User: The target is an RHS repeat domain-containing protein from Gammaproteobacteria, possibly just one domain of it, and the binder is a nanobody.

Target sequence: VNTRYEYDGLGNLTRLVSPDSGTTTFEHDAAGNVIRRTDARGTVTEYRYDALNRLIERHSPSDPSLDVQYRYDLTADGNKGIGRL

Starting nanobody: QVQLQESGGGLVQAGGSLRLSCAASGTISDDDIYGWYRQAPGKERELVASITYSGDTDYADSVKGRFTISRDNAKNTVYLQMNSLKPEDTAVYYCAVLTLSLSETLPPKKYWGQGTQVTVSS

Modelled complex:
Amino acid sequence: VNTRYEYDGLGNLTRLVSPDSGTTTFEHDAAGNVIRRTDARGTVTEYRYDALNRLIERHSPSDPSLDVQYRYDLTADGNKGIGRL
Amino acid sequence: QVQLQESGGGLVQAGGSLRLSCAASGTISDDDIYGWYRQAPGKERELVASITYSGDTDYADSVKGRFTISRDNAKNTVYLQMNSLKPEDTAVYYCAVLTLSLSETLPPKKYWGQGTQVTVSS
């Protein structure tokens, strides 16, 4: 067993320990969305979501020039616009 | 984007066995983690078993020794063999996949199947 995975009581992945990439941790909001990732080098990425749980921002606290905003079409299709700028 | 189709649920007497299947389609990666979750009436959804692409497994204490998760990577299908079933195992069982992103563009995301009812009568 080379990679280890840890979960909270709701089944959200909170930690991944890889022999190759080291430890990555994850934090979640009450809906189970990942709101923060911290990699083995300590680099933090933060995520925000709208009321429909769609990703609207990726934020890099150590280098905000890398921040990304996501906009969605006003259609009945929901999350088809994820990742579109 | 991943779509999941569960099958194999049903009604079974205590002590019996069922095998659940979960066929996955869409964008699938060696980093993805598959799991079976269940939700009994009035309870929170709980992780029952998980399996990685390389075959590493984890189980809830309540099912260890009775349930076995496995996968067929060529068919992108994950199975849950449930033996020695008890009335306490009655729940809707959900297949889920956690897609891990190697880039920091998208956060990890969990995709859910529609669920399959398992009912264990005493």

What is the site like?

Reply: It is mostly strands, with some loops. Numbering each chain sequentially, binder I33 and T52 rest on target Y5, binder L47 on target Y7, and binder L98 on target L13. Binder Y37 and K110 hydrogen-bond to the backbone of target G11. In CDR3, P107 and P108 cover a largely hydrophobic target patch, while S101 and T105 hydrogen-bond to target R37 and R58, respectively.

All structures and binding effects here are computed estimates, not measurements. Each candidate is compared with the template, the best design so far.

User: Does the S50D+T52I+D58E+L98V candidate bind more tightly than the starting template?

Reply: No, it is predicted to bind less tightly. In the template, S50 and D58 of CDR2 graze target Y7, while T52 and L98 lie against target Y5 and L13. The candidate cannot be placed reliably, so its contacts are unknown and no single substitution can be blamed.

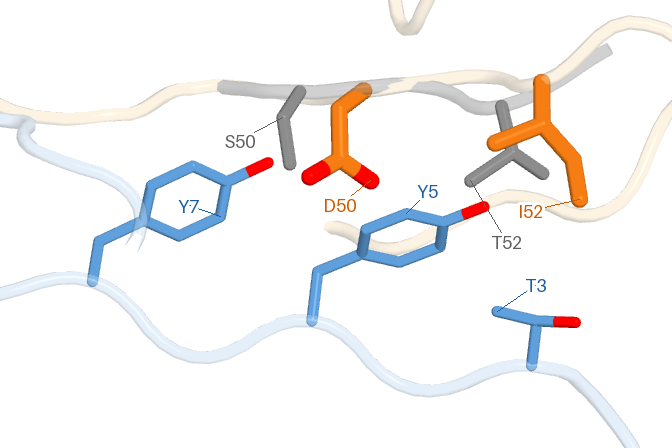
Binder T52I+S50D near target T3, Y5 and Y7, with old side chains gray, new ones orange and target residues blue. Throughout, dashed lines are the polar contacts of just the one model drawn; some don't hold up in repeat predictions, and the text doesn't count them.

User: Does D58P+L100E weaken or strengthen the association?

Reply: It weakens the predicted association, leaving no dependable pose. Binder D58 lightly touches target Y5 and Y7, and binder L100 skims target Y5, L13 and L16. A charge beside those leucines could be costly, as could proline's constraint on the CDR2 backbone.

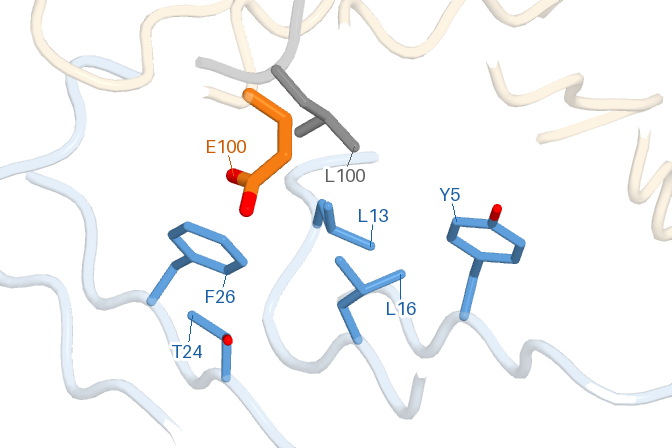
Binder L100E beside target Y5, L13, L16 and F26.

User: Gain, loss or no change from I33S+T52Y+E104R?

Reply: A predicted loss. Binder I33 and T52, both against target Y5, become smaller and bulkier respectively, and position 104 turns positive near target R37. Disturbed packing or charge repulsion is plausible, but there is no trustworthy pose to check.

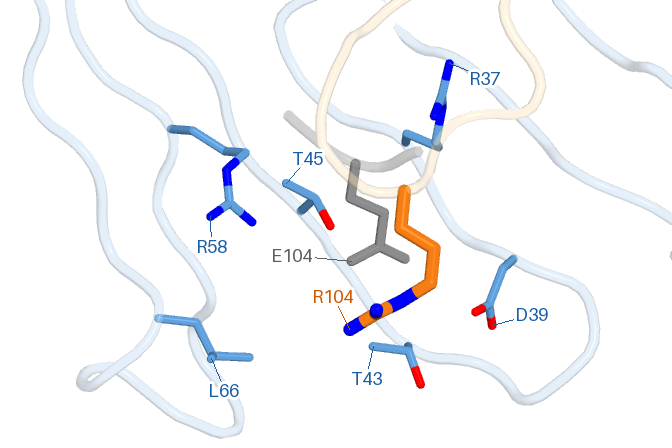
Binder E104R with target R37, D39, T45 and R58.

User: If E104S were built, would it beat the template?

Reply: Probably not; they are expected to be even. Binder E104 only brushes target R37, whereas S104 makes a backbone hydrogen bond to it. Binder S101 loses its own bond to that arginine, so the changes may cancel. The template stays.

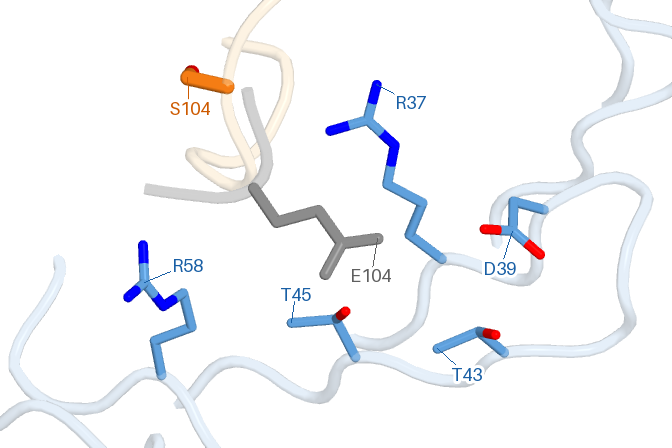
Binder E104S with target R37, D39 and T45.

User: Determine whether binding rises after D56E+E104D.

Reply: No, predicted binding stays flat. In CDR2, the longer E56 turns a faint touch on target N2 into packing and a hydrogen bond, and binder D104 gains a backbone hydrogen bond to target R37. The added contacts bring no evident benefit, and neither substitution is kept.

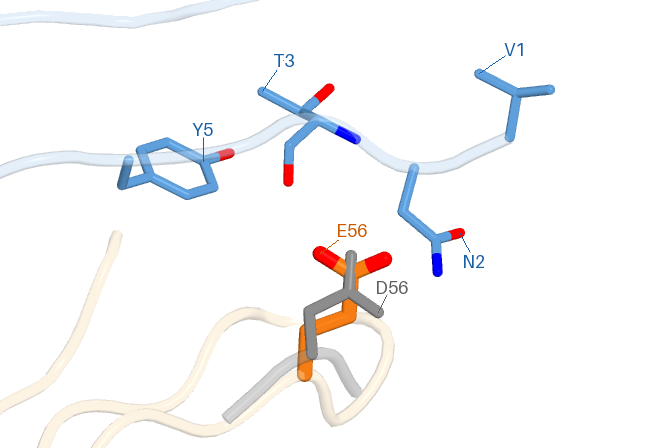
Binder D56E near target V1, N2, T3 and Y5.

User: Summarise the binding consequence of I33L+T52S+E104S.

Reply: Enhanced binding is predicted, and this becomes the template. In CDR1, L33 keeps isoleucine's contact with target Y5 and also reaches target L13. Binder S52 still meets Y5, and binder S50 gains a hydrogen bond to target Y7. S104 has no lasting contact and was neutral alone, which suggests the benefit comes from a better fit around positions 33 and 52.

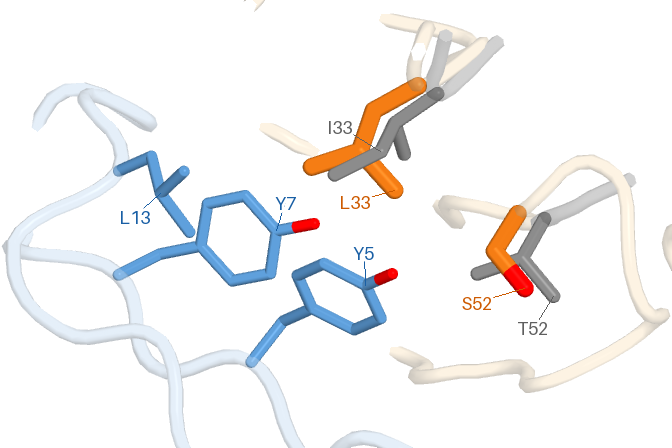
Binder I33L+T52S with target Y5, Y7 and L13.

User: Does the L98I candidate bind more tightly than this template?

Reply: No, about as tightly in the prediction. Binder L98 sits against target L13, whereas isoleucine, branching nearer the backbone, hardly reaches it. Close packing here seems dispensable, and the template is unchanged.

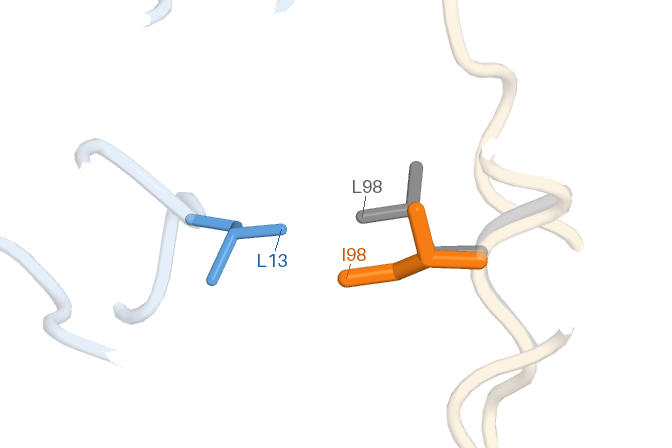
Binder L98I beside target L13.

User: Does L33N+L98R+T105H weaken or strengthen the association?

Reply: It greatly weakens the modelled association, and no reliable pose emerges. Two binder leucines that cover target L13 become polar or charged, and a bulkier histidine replaces the threonine against target R58. Losing hydrophobic cover is a reasonable suspicion, though the effects cannot be separated.

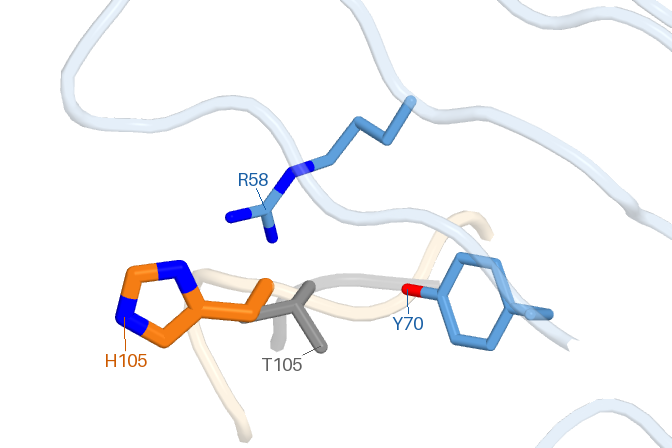
Binder T105H near target R58 and Y70, with the candidate laid onto the earlier design's pose.

User: Gain, loss or no change from T105D?

Reply: A predicted gain, carried into the template. Binder T105 leans on target R58; aspartate keeps that contact and adds a salt bridge. As this is the only substitution, pairing a negative carboxylate with the positive arginine is the likely reason.

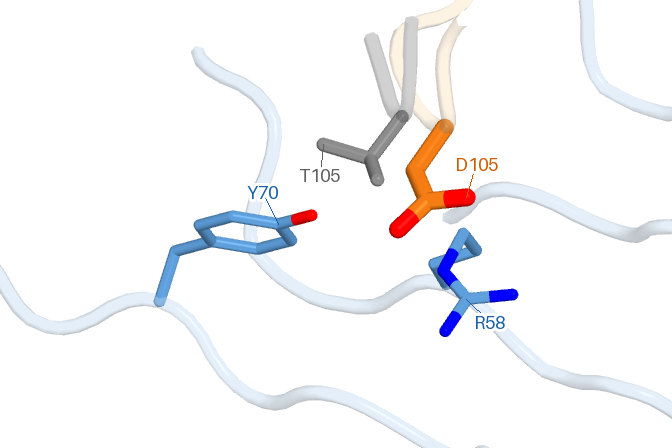
Binder T105D beside target R58 and Y70.

User: If S104N+D105P were built, would it beat the template?

Reply: Probably not; it is expected to fall short. Binder N104 forms a backbone hydrogen bond to target R37, which serine only grazes. P105 still touches target R58 and gains a backbone hydrogen bond to target Y47, but the salt bridge disappears. The new bonds apparently do not make up for it.

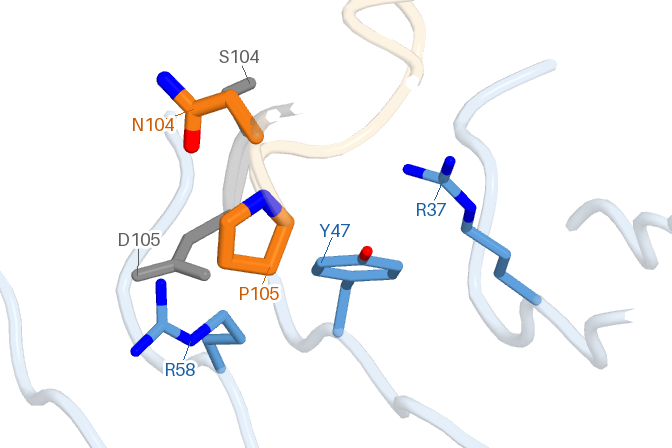
Binder D105P+S104N with target R37, Y47 and R58.

User: Determine whether binding rises after D58N+L98I.

Reply: Yes, predicted binding rises, and both substitutions join the template. Binder N58 stays against target Y7 and adds a hydrogen bond to the backbone of target Y5. I98 leaves target L13 and just brushes Y7. Elsewhere, binder S50 settles against Y7, P107 meets target V34, and K110 hydrogen-bonds to target N12.

L98I alone was neutral on an earlier template, so D58N is the likelier contributor, perhaps because its amide can donate a hydrogen bond where a carboxylate cannot.

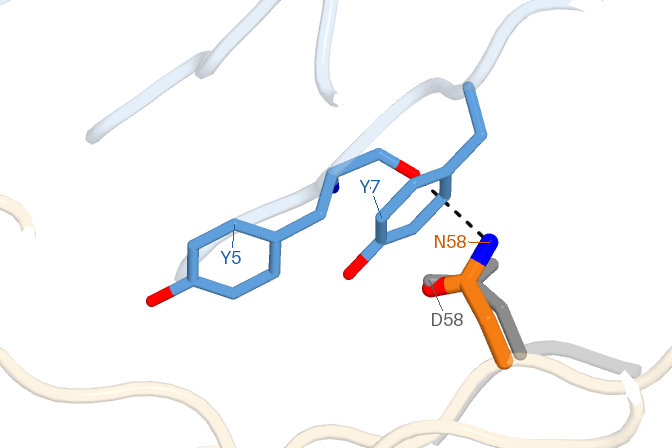
Binder D58N beside target Y5 and Y7.

User: Summarise the binding consequence of K110R.

Reply: Essentially unaltered binding is predicted. Binder K110 hydrogen-bonds to target N12, and arginine's broader tip also reaches the backbone of target G11. Either long, positive side chain seems to suit this loop, and the template keeps lysine.

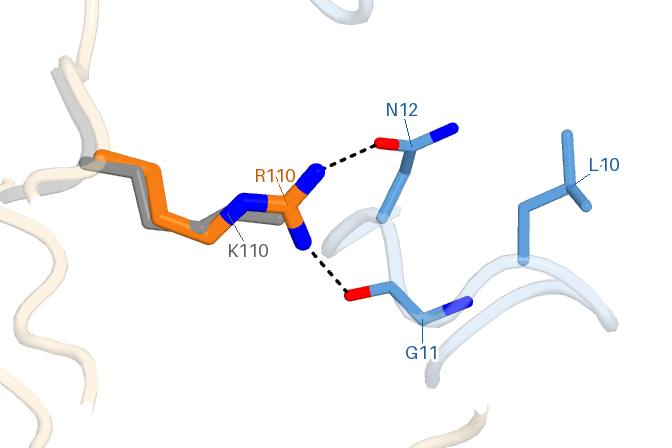
Binder K110R near target L10, G11 and N12.

User: Does the D31S+L102R candidate bind more tightly than the template?

Reply: Yes, it is predicted to, and it becomes the template. Binder position 31 has no stable contact either way, and R102 trades leucine's packing on target L16 for a glancing touch on target R37. Binder S104 swaps its backbone bond to R37 for packing there, and both touches and hydrogen-bonds to target T45. Binder D105 loses its backbone bond to target Y47 and its packing on target R58. These mixed changes do not clearly explain the gain.

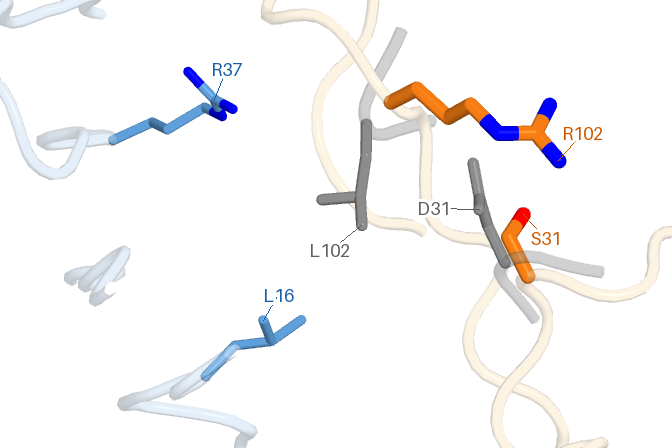
Binder L102R+D31S with target L16 and R37.

User: Does S50F+K110H weaken or strengthen the association?

Reply: It sharply weakens the predicted association. Binder F50 still lies against target Y7 but lacks serine's hydrogen bond. The shorter H110 loses lysine's bond to the backbone of target G11 and only skims that loop. Binder S104 also loses its bond to target T45. The missing polar contacts may matter, though neither substitution is isolated.

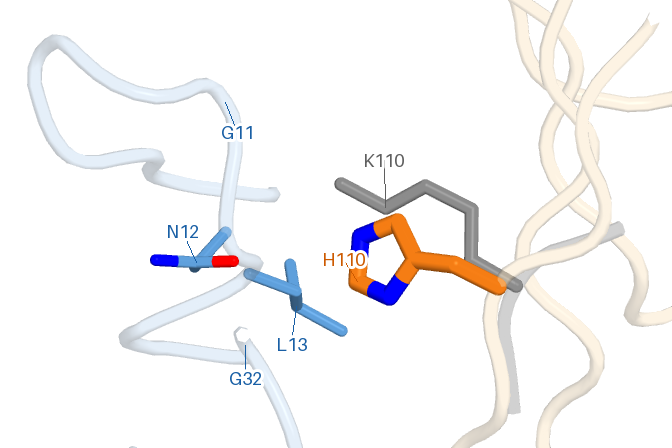
Binder K110H near target G11, N12, L13 and G32.

User: Gain, loss or no change from Y34M+S54A+L100I+K110R?

Reply: A computed gain, and all four enter the template. Binder I100 nestles against target L13 and L16, which leucine only brushes. R110 keeps the bond to target G11 and adds one to target N12, while binder S104 loses its bond to target T45. Binder positions 34 and 54 make no lasting contact before or after. Closer hydrophobic packing is a plausible cause, since K110R alone was neutral, but the credit belongs to the set.

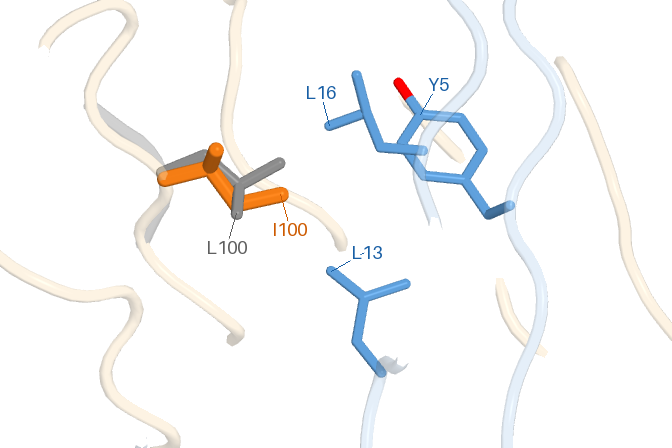
Binder L100I beside target Y5, L13 and L16.

User: If R110K were built, would it beat the template?

Reply: Probably not; the prediction puts them level. Lysine retains the hydrogen bond to target N12 and drops the one to target G11, again suggesting that the two residues are interchangeable here. The template keeps arginine.

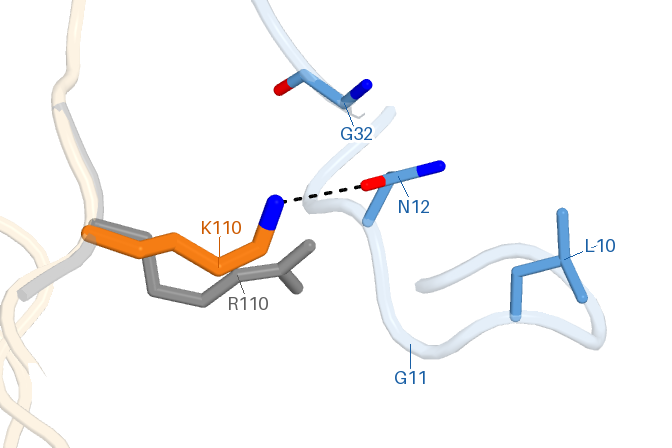
Binder R110K near target L10, G11, N12 and G32.

User: Determine whether binding rises after S104Y+L106H.

Reply: No, predicted binding falls. Binder Y104 keeps serine's contacts with target R37 and Y47, leaves target T45 for D39 and T43, and hydrogen-bonds to D39. Binder S101 and S103 gain backbone bonds to R37. However, H106 gives up leucine's packing on target L85 and scarcely touches the target. That hydrophobic loss may outweigh the additions.

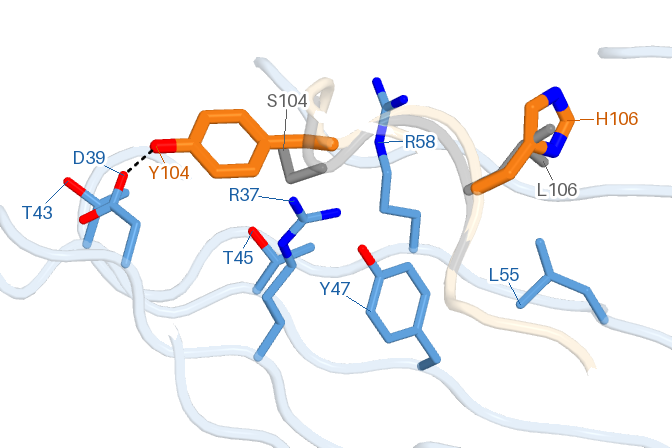
Binder S104Y+L106H with target R37, D39, T43, T45 and Y47.

User: Summarise the binding consequence of L33N+R110N.

Reply: Greatly reduced binding is predicted. Binder N33 keeps target Y5 but loses target L13, and N110 makes neither of arginine's bonds to target G11 and N12. Binder I100 shifts from target L16 to Y5, P107 leaves target L55, and P108 picks up L13. Asparagine may be too polar at 33 and too short at 110, though their shares are unknown.

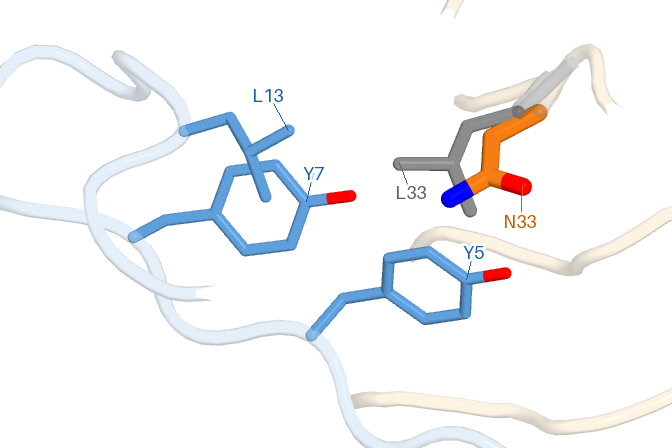
Binder L33N beside target Y5, Y7 and L13.

User: Does the S52T+I100L+S103A candidate bind more tightly than the template?

Reply: No, far less tightly in the prediction. Binder T52 still rests on target Y5, L100 keeps target L16 but loses L13, and A103 drops serine's faint touch on target R37. Binder D105 regains packing on target R58, but binder S50 and N58 stop packing against target Y7, and N58 loses its bond to Y5. Together, these conservative substitutions seem to unsettle CDR2 and the hydrophobic contact nearby.

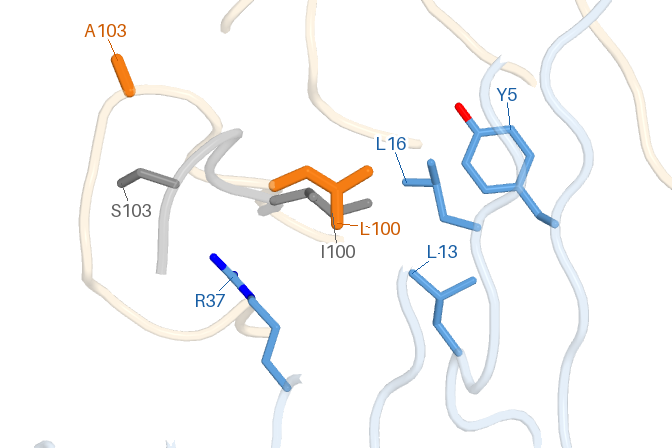
Binder I100L+S103A with target Y5, L13, L16 and R37.

User: Which design is best overall?

Reply: The current template, carrying D31S+I33L+Y34M+T52S+S54A+D58N+L98I+L100I+L102R+E104S+T105D+K110R. It is predicted to bind far better than the start, with a confidently modelled interface.

Final sequence: QVQLQESGGGLVQAGGSLRLSCAASGTISDSDLMGWYRQAPGKERELVASISYAGDTNYADSVKGRFTISRDNAKNTVYLQMNSLKPEDTAVYYCAVITISRSSDLPPKRYWGQGTQVTVSS

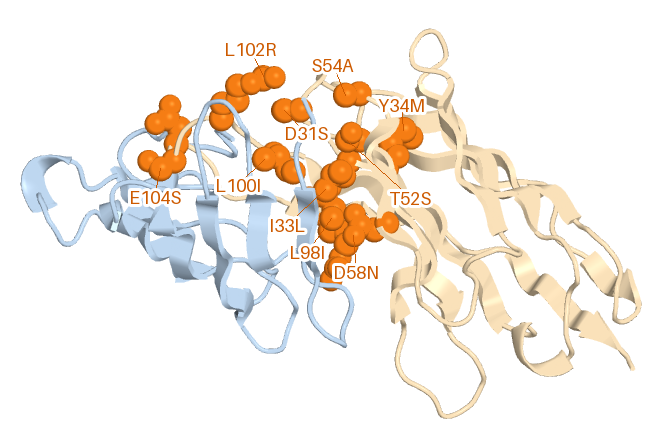
The whole final complex, with the target pale blue, the binder pale orange and side chains that differ from the start as orange spheres.

User: What does this target want from a binder?

Reply: The predictions favor well-fitted hydrophobic side chains: leucine at binder 33 across target Y5 and L13, and isoleucine at 100 against target L13 and L16. Binder L106 covers target L85, while P107 and P108, never varied, cover target F26, V34, Y47 and L55.

Around target Y5 and Y7, they favor small, neutral, polar residues in CDR2, namely serines at 50 and 52 and asparagine at 58, alongside framework L47. They also favor aspartate at binder 105 opposite target R58, and lysine or arginine at 110 to reach target G11 and N12, the loop that binder Y37 also holds.

They disfavor candidates that put polar residues at binder 33, 100 or 106, aromatic bulk at 50 or 52, or shorter side chains at 110, or that remove the negative charge at 105. Most of these preferences are inferred from combined substitutions; only the gain from T105D is isolated.